# Reading a nanobody interface on a DUF4242 domain

A leucine stood out from a helix of the target, a hydrophobic side chain with an arginine and a lysine close by. That target was a DUF4242 domain-containing protein from Ramlibacter tataouinensis, and the binder was a nanobody. Every structure and every effect on binding described here came from computation, not experiment.

Target sequence: MALFVIEREFAEQLELTADSVRLVSKINAETGVHWLFSFLSADKKKTYCLYEAPNAEAIREAARRANVPADVIVEVSEFRPESLV

Starting nanobody: DVQLVESGGGLVQPGGSLRLSCAASESSVSTNTMAWYRQGPGEQRELVAVIFSSGSIEYADSVKGRFTISRDNAKNMVYLLMSNLRPEDTAVYYCNRLLLKPWGQGTQVTVSS

Co-folded model of the target and the binder:
Amino acid sequence: MALFVIEREFAEQLELTADSVRLVSKINAETGVHWLFSFLSADKKKTYCLYEAPNAEAIREAARRANVPADVIVEVSEFRPESLV
Amino acid sequence: DVQLVESGGGLVQPGGSLRLSCAASESSVSTNTMAWYRQGPGEQRELVAVIFSSGSIEYADSVKGRFTISRDNAKNMVYLLMSNLRPEDTAVYYCNRLLLKPWGQGTQVTVSS
């Protein structure tokens, strides 16, 4: 399992409901990915989502099933300034 | 860029049946999660049934055992078979892909004696 940031650009402002979040969770479980959290842009048309996944292809499959963009997928690791002192 | 058109609504007596249809302009039906929603007068839109691309199906508790969602990938169609209809099932029914706007016009279902 690796850590990924996914950039998603939406044509319209994103609206999420508890039902939609639950259904996305099921898709993620079926495709072997885990949604941790997201940042939403101020205009609500772009997200930066943090996922655990085995690879980027699993993230693309989950995105296809949920009908959300996966415009950029970057494998990342957490870096905190305090960890360097 | 996928158009979804709902049809099959109408006036029906309590205990009756209707089949709703959702026509897709592209073959997204097999690769996306497809869902039916409904909105009654003065109410918020609610999820009724979902068919996942994996083939898994879920229903709202209020319709479980009475409604059946299905799809026909060759025809790019999603269906909702509604049986044993009740007055509280009266609503505009919408087909959509998970998470997305815009909503179509929907199809009106009225259950009334």
């Amino acid at each position: 399992m690796a850590l990924f940031v996914i950039e998603r650009e939406f044509a319209e402002q994103l609206e999420l409901t508890a039902d939609s979040v639950r259904l996305v969770s099921k898709i993620n479980a079926e495709t072997g990915v885990h949604w941790l959290f997201s940042f939403l842009s101020a205009d609500k048309k772009k997200t930066y989502c943090l996922y655990e996944a085995p690879n980027a292809e699993a993230i693309r499959e989950a995105a296809r099933r949920a009908n959300v963009p996966a415009d950029v997928i970057v494998e990342v690791s957490e870096f905190r300034p305090e960890s360097l002192v | 860029d996928v158009q979804l058109v709902e049809s099959g609504g109408g006036l029906v007596q309590p205990g009756g049946s209707l089949r709703l249809s959702c026509a897709a302009s592209e073959s997204s039906v097999s690769t996306n999660t497809m869902a039916w929603y409904r909105q009654g007068p003065g109410e918020q839109r609610e999820l009724v049934a979902v068919i996942f691309s994996s083939g898994s199906i879920e229903y709202a508790d209020s319709v479980k055992g009475r409604f059946t969602i299905s799809r026909d990938n060759a025809k790019n169609m999603v269906y909702l078979l509604m049986s044993n209809l009740r007055p509280e099932d009266t609503a505009v029914y919408y087909c959509n892909r998970l998470l997305l706007k815009p909503w179509g016009q929907g199809t009106q279902v009225t259950v009334s004696s």

Numbering runs sequentially along each chain and follows no antibody scheme. The leucine was target L23, in a site of helices and neighbouring loops. Each trial mutated the incumbent, the best nanobody so far.

## 1. Positions 32, 52 and 99

The mutations were N to H at position 32, F to Y at position 52 and L to V at position 99. On the target, CDR1's N32 had contacted R64 and N67; CDR2's F52 had covered L23, K26 and I27; and CDR3's L99 had touched S20, V24 and V68.

Against the incumbent, the trio lowered predicted affinity. Histidine and tyrosine kept their predecessors' partners, but valine only grazed the target, and binder E58 lost its salt bridge to target K26. Either loss could have mattered.

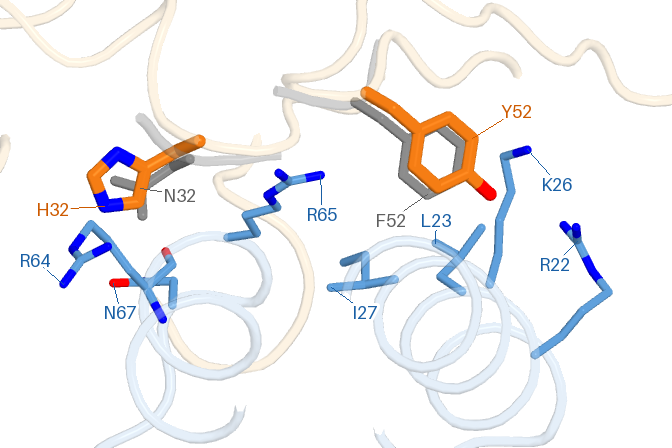
F to Y at position 52 and N to H at position 32 near target L23, K26, R64 and N67, with old side chains gray, new ones orange and target residues blue. In every panel, a dashed line is a polar contact in that particular model; the text counts only contacts that most of the models share.

## 2. Positions 50, 52 and 101

This trial combined V to A at position 50, F to D at position 52 and K to D at position 101. Binder V50 and F52 had rested on target L23, while binder K101 paired with target E15.

Where these mutations were made, modelled affinity fell sharply. No reliable pose emerged. Stripping hydrophobic cover from the leucine and placing an acid near a glutamate were both plausible causes.

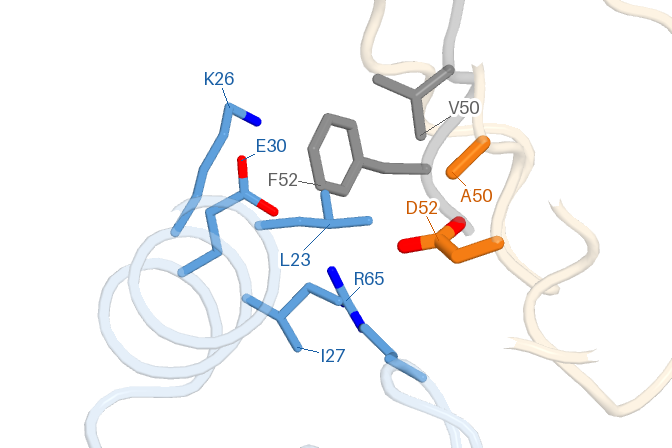
F to D at position 52 and V to A at position 50, with target L23, K26 and I27.

## 3. Position 97

The single mutation was R to S at position 97, in CDR3. The arginine had lain against target N67 and hydrogen-bonded to it.

The resulting complex was predicted to be tighter, and the variant became the incumbent. Serine kept both interactions. Binder N32 gained a hydrogen bond to target N67 and binder T33 reached target I27, although binder S53 lost its bond to target R65. The smaller residue may have let neighbouring loops settle.

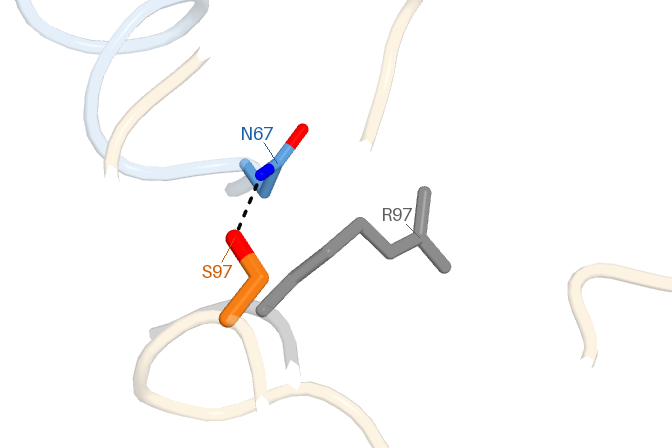
R to S at position 97, beside target N67.

## 4. Position 52

F to Y at position 52 was tried alone. The phenylalanine had covered target L23, K26 and I27.

Relative to the incumbent, it reduced computed affinity. The ring kept its partners, but binder N32 lost its bond to target N67, and binder E58 its salt bridge to target K26. The added hydroxyl perhaps disturbed this particular arrangement of neighbours.

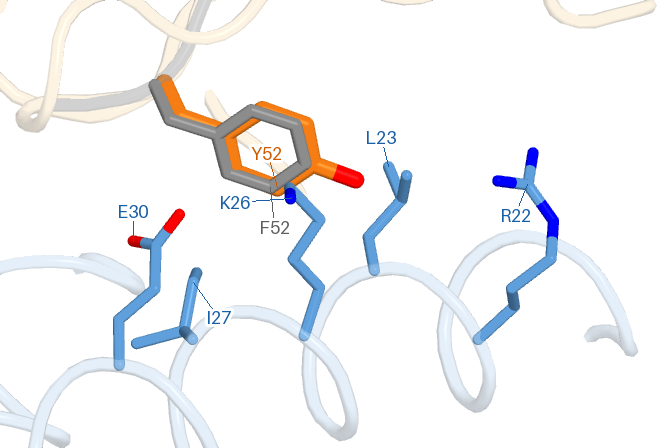
F to Y at position 52, with target L23, K26 and I27.

## 5. Positions 31 and 33

CDR1 received T to D at position 31 and T to V at position 33. Binder T31 had no stable partner; binder T33 touched target I27 and hydrogen-bonded to the backbone of target R65.

With this pair, predicted affinity dropped steeply. No dependable pose was found. Valine lacks threonine's hydroxyl, which may have mattered in this background, but neither mutation was isolated.

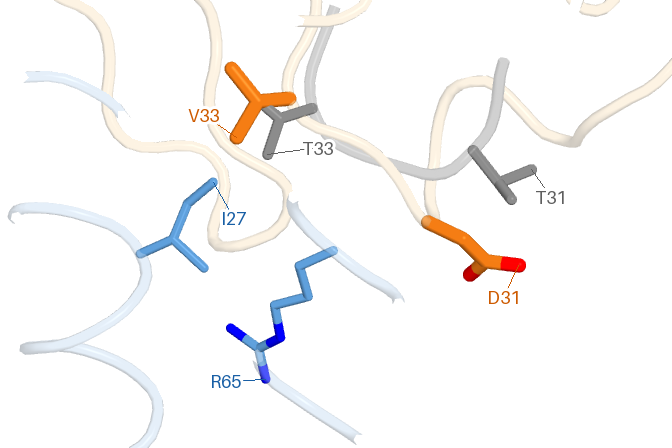
T to V at position 33 and T to D at position 31, with target I27 and R65.

## 6. Positions 32, 56 and 101

The mutations were N to F at position 32, S to K at position 56 and K to E at position 101. Binder N32 had hydrogen-bonded to target R64 and N67, binder S56 to target K26, and binder K101 had formed a salt bridge with target E15.

The modelled complex was looser than the incumbent's. Phenylalanine merely leaned on target N67, lysine brushed target E30, and glutamate sat close to target E15. Lost hydrogen bonds and like-charge repulsion probably both contributed.

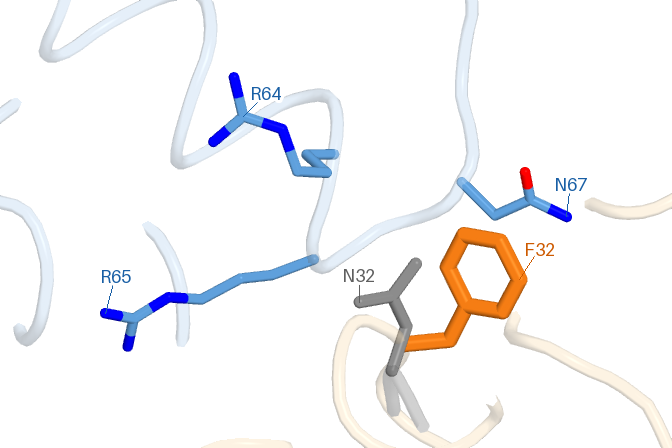
N to F at position 32, with target R64, R65 and N67.

## 7. Positions 33, 58 and 99

This trial made T to L at position 33, E to Q at position 58 and L to N at position 99. On the target, the threonine had contacted I27 and R65, the glutamate had paired with R22 and K26, and the leucine had touched L14, L16 and V68.

Compared with the incumbent, the set greatly lowered expected affinity. Its placement was uncertain. Removing a hydroxyl, a charge and a hydrophobic contact together left several possible explanations.

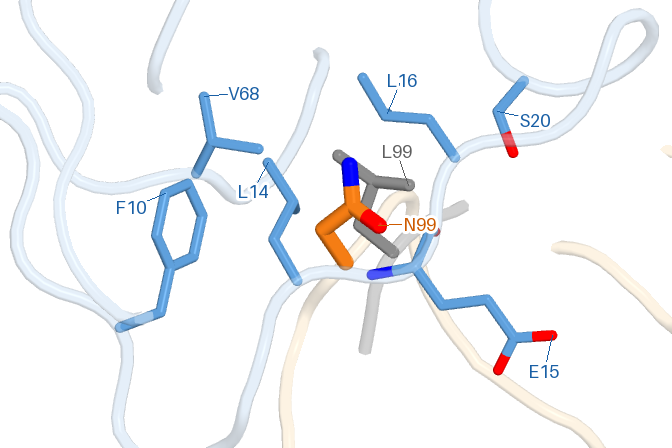
L to N at position 99, with target L14, L16 and V68.

## 8. Position 53

The mutation was S to T at position 53, in CDR2, where serine had rested against target R65.

With threonine there, predicted affinity was essentially preserved, and the incumbent stayed. A hydrogen bond to target R65 appeared, while binder N32 lost its bond to target N67 and binder T33 left target I27. Gains and losses apparently cancelled.

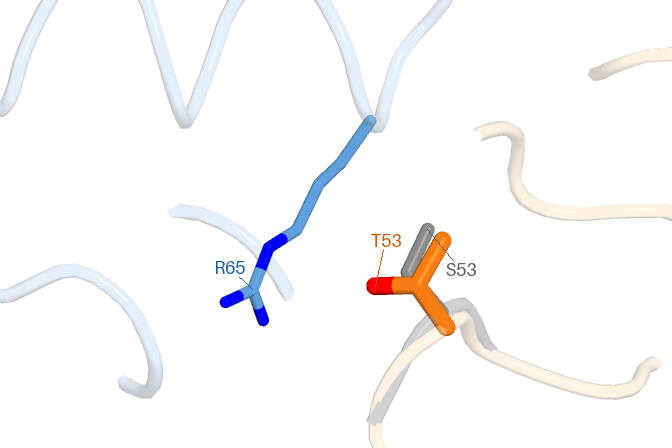
S to T at position 53, beside target R65.

## 9. Position 98

CDR3 received L to N at position 98. The leucine had packed against target L23 and A66.

This complex was predicted to be looser. Asparagine hydrogen-bonded to the backbone of target N67, and the pose shifted, bringing binder L99 to target S20 and L23. Binder N32 and S97 each lost an interaction with target N67. With this CDR1, the new contacts apparently did not repay the losses.

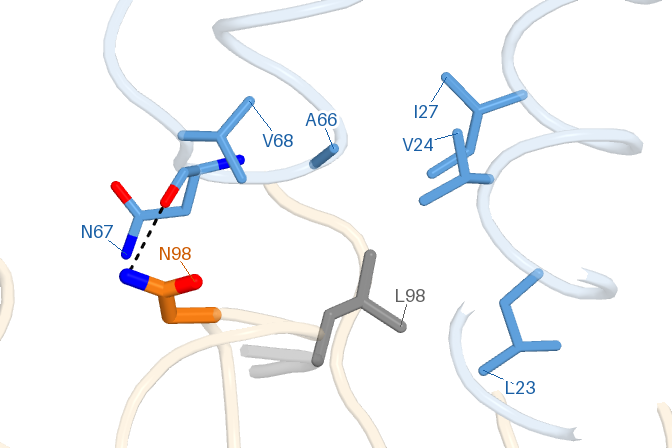
L to N at position 98, with target L23, A66 and N67.

## 10. Positions 31, 32 and 98

The mutations were T to D at position 31, N to H at position 32 and L to N at position 98. The threonine had lacked a steady partner, the asparagine had contacted target R64, R65 and N67, and the leucine target L23 and A66.

Over the incumbent, this combination raised predicted affinity, and all three mutations were carried forward. Binder D31 formed a salt bridge with target R64, H32 bonded to that arginine's backbone, and N98 to the backbone of target N67. Binder L99 now lay against target L23 and V24. Since the mutation at 98 had cost predicted affinity alone, the CDR1 pair probably supported the rearranged CDR3.

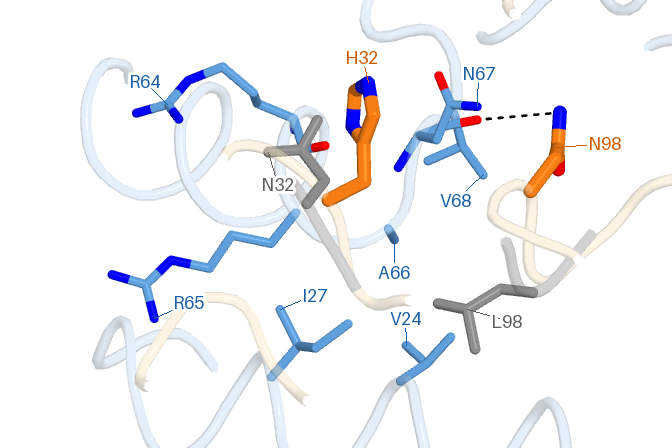
N to H at position 32 and L to N at position 98, with target R64, A66 and N67.

## 11. Position 52

F to Y at position 52 was tested in the new background, where phenylalanine still covered target L23, K26 and I27.

With tyrosine, computed affinity held about level, and the incumbent was retained. The contacts were unchanged. Unlike in trial 4, no neighbouring interaction was lost, suggesting that the hydroxyl's cost depended on its surroundings.

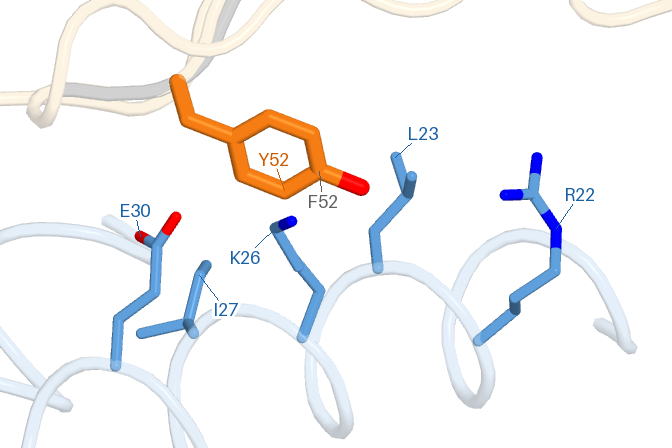
F to Y at position 52, with target R22, L23, K26 and I27.

## 12. Positions 52 and 53

CDR2 received F to Q at position 52 and S to Y at position 53. The phenylalanine had lain across target L23, K26 and I27, and the serine against target R65.

The complex was expected to be much looser. No trustworthy pose resulted. As in trial 2, the ring at 52 was gone, though crowding by the bulky tyrosine was also possible.

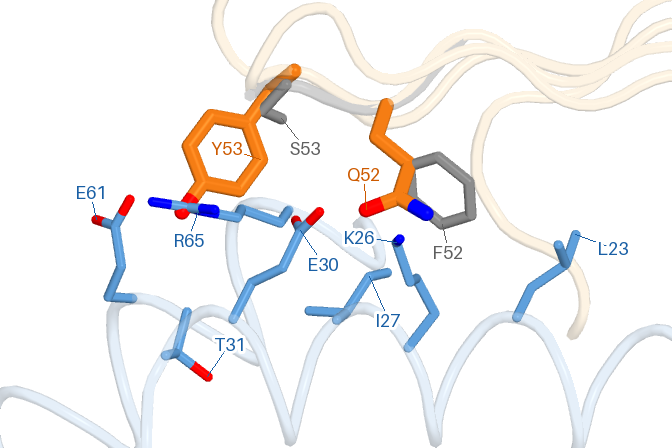
F to Q at position 52 and S to Y at position 53, overlaid on the incumbent's pose, with target L23, I27 and R65.

## 13. Positions 33 and 99

This trial paired T to V at position 33 with L to V at position 99. Threonine had hydrogen-bonded to the backbone of target R65. Leucine had packed against target L23, V24 and A66, its backbone bonding to target S20 and A66.

From the incumbent's baseline, the pair increased modelled affinity, and both were kept. Binder V33 retained the backbone-to-backbone bond and gained packing on target I27, while binder V99 preserved the leucine's contacts. Compact hydrophobic side chains seemed to suit this pose. Both mutations had appeared in earlier losing combinations, so context probably mattered.

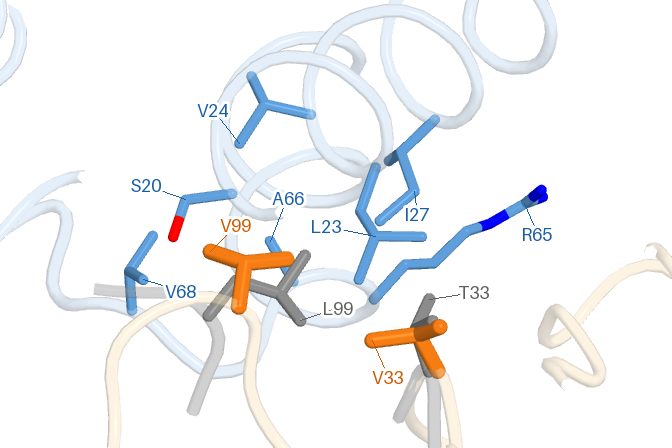
L to V at position 99 and T to V at position 33, with target L23, V24, I27 and R65.

## 14. Positions 31, 97 and 99

The mutations restored starting residues: D to T at position 31, S to R at position 97 and V to L at position 99. Aspartate had paired with target R64, the serine's backbone had bonded to target N67, and valine had touched target L23, V24 and A66.

Where these reversions were made, predicted affinity plunged. Threonine scarcely reached the target, arginine bonded to target N67, and leucine matched valine's contacts. The missing salt bridge was the clearest loss, though added bulk in CDR3 may have contributed.

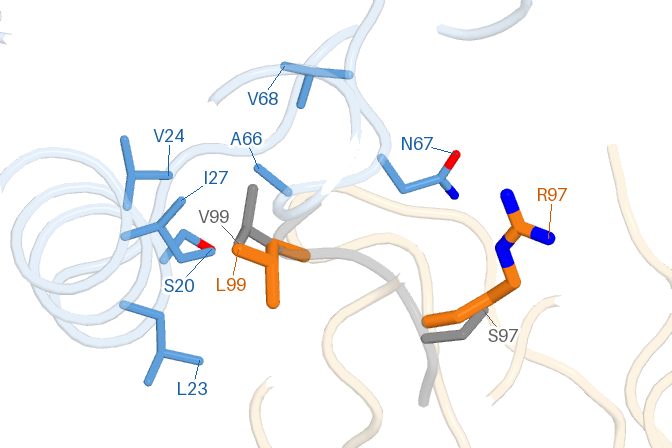
V to L at position 99 and S to R at position 97, with target L23, V24 and N67.

## 15. Positions 31, 50 and 98

The mutations were D to E at position 31, V to M at position 50 and N to S at position 98. The old residues had contacted target R64, L23 and N67, respectively.

The computed complex was looser than the incumbent's. Methionine stayed on target L23, and serine bonded to the backbone of target N67. Glutamate kept a backbone bond to target R64 but no salt bridge, suggesting that length mattered as well as charge. New bonds to target K26 apparently did not compensate.

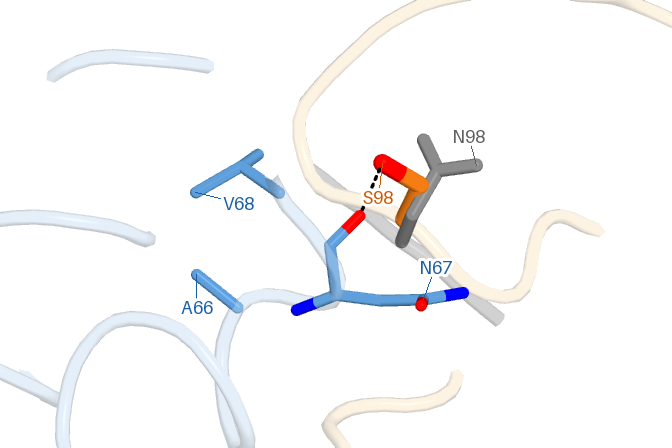
N to S at position 98, with target A66, N67 and V68.

## 16. Positions 33 and 98

This trial made V to T at position 33 and N to F at position 98. Valine had contacted target I27 and R65, and asparagine target N67.

Against the incumbent, the pair decreased expected affinity. Threonine added a bond to the backbone of target R65 but left target I27. Phenylalanine spread over target S20, L23, V24 and A66, while binder V99 lost its hold on the first three. The ring seemingly displaced its neighbour.

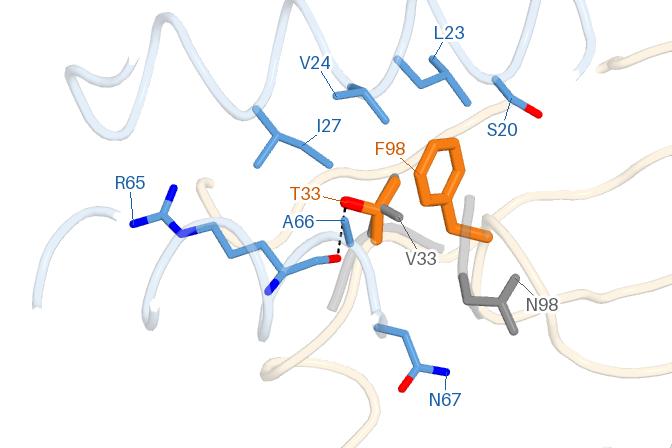
N to F at position 98 and V to T at position 33, with target L23, V24, I27 and R65.

## 17. Positions 53 and 97

The mutations were S to T at position 53 and S to R at position 97. The first serine had touched target R65; the second had bonded through its backbone to target N67.

With both in place, predicted affinity slipped. Threonine added a hydrogen bond to target R65 and arginine kept the backbone bond, so contacts did not explain the decline. Trials 3 and 8 pointed toward the arginine.

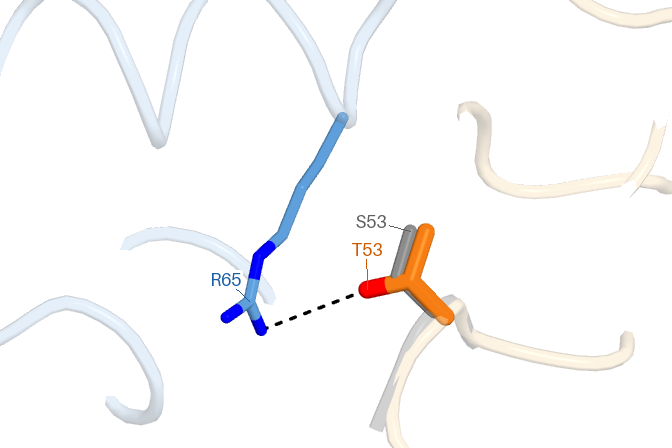
S to T at position 53, next to target R65.

## 18. Positions 32, 98 and 102

This trial combined H to Y at position 32, N to I at position 98 and P to E at position 102. Histidine and asparagine had both lain against target N67; proline had no lasting contact.

The complex was predicted to be far looser. No convincing pose was obtained. The new side chains may have fitted poorly around target N67, or losing proline may have altered CDR3's shape.

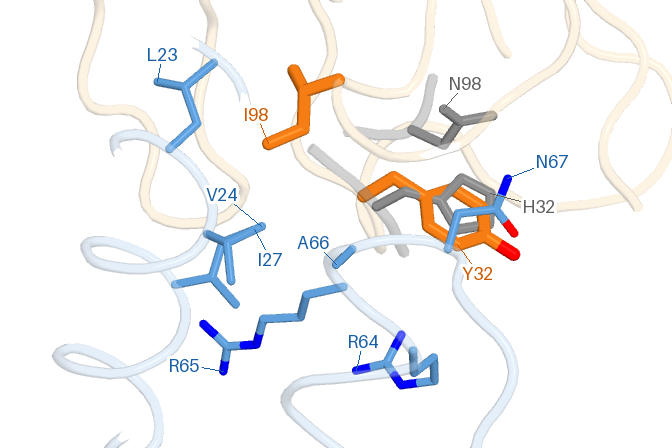
N to I at position 98 and H to Y at position 32, with target R64, A66 and N67.

## What the predictions favored

The best design came from trial 13. It carried D31, H32, V33, S97, N98 and V99, had a confidently modelled interface, and was predicted to bind far better than the start.

Final nanobody: DVQLVESGGGLVQPGGSLRLSCAASESSVSDHVMAWYRQGPGEQRELVAVIFSSGSIEYADSVKGRFTISRDNAKNMVYLLMSNLRPEDTAVYYCNSNVLKPWGQGTQVTVSS

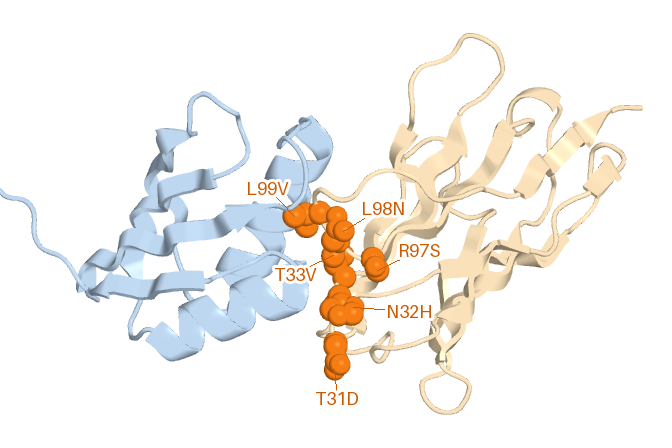
The final complex, with the target pale blue, the binder pale orange and side chains that differ from the start as orange spheres.

The predictions favored hydrophobic cover for target L23, V24 and I27, supplied by valines at binder positions 33, 50 and 99 and an aromatic ring at 52. Binder L100 added packing on target F10, L14 and V68. At the polar edge, they favored aspartate at binder position 31 to pair with target R64, and histidine at 32, serine at 97 and asparagine at 98 around target N67. Small hydroxyl-bearing residues at binder positions 53 and 54 met target R65 and E30.

They disfavored arginine at binder position 97 and combinations that removed the ring at 52, put an acid at 101 near target E15, or placed phenylalanine or tyrosine at 32. Large hydrophobic residues at 98 also featured in losing combinations once CDR3 had rearranged. Most of these preferences were inferred from grouped mutations, and those at 31, 32, 33, 98 and 99 were favored as a set, so they are best carried together.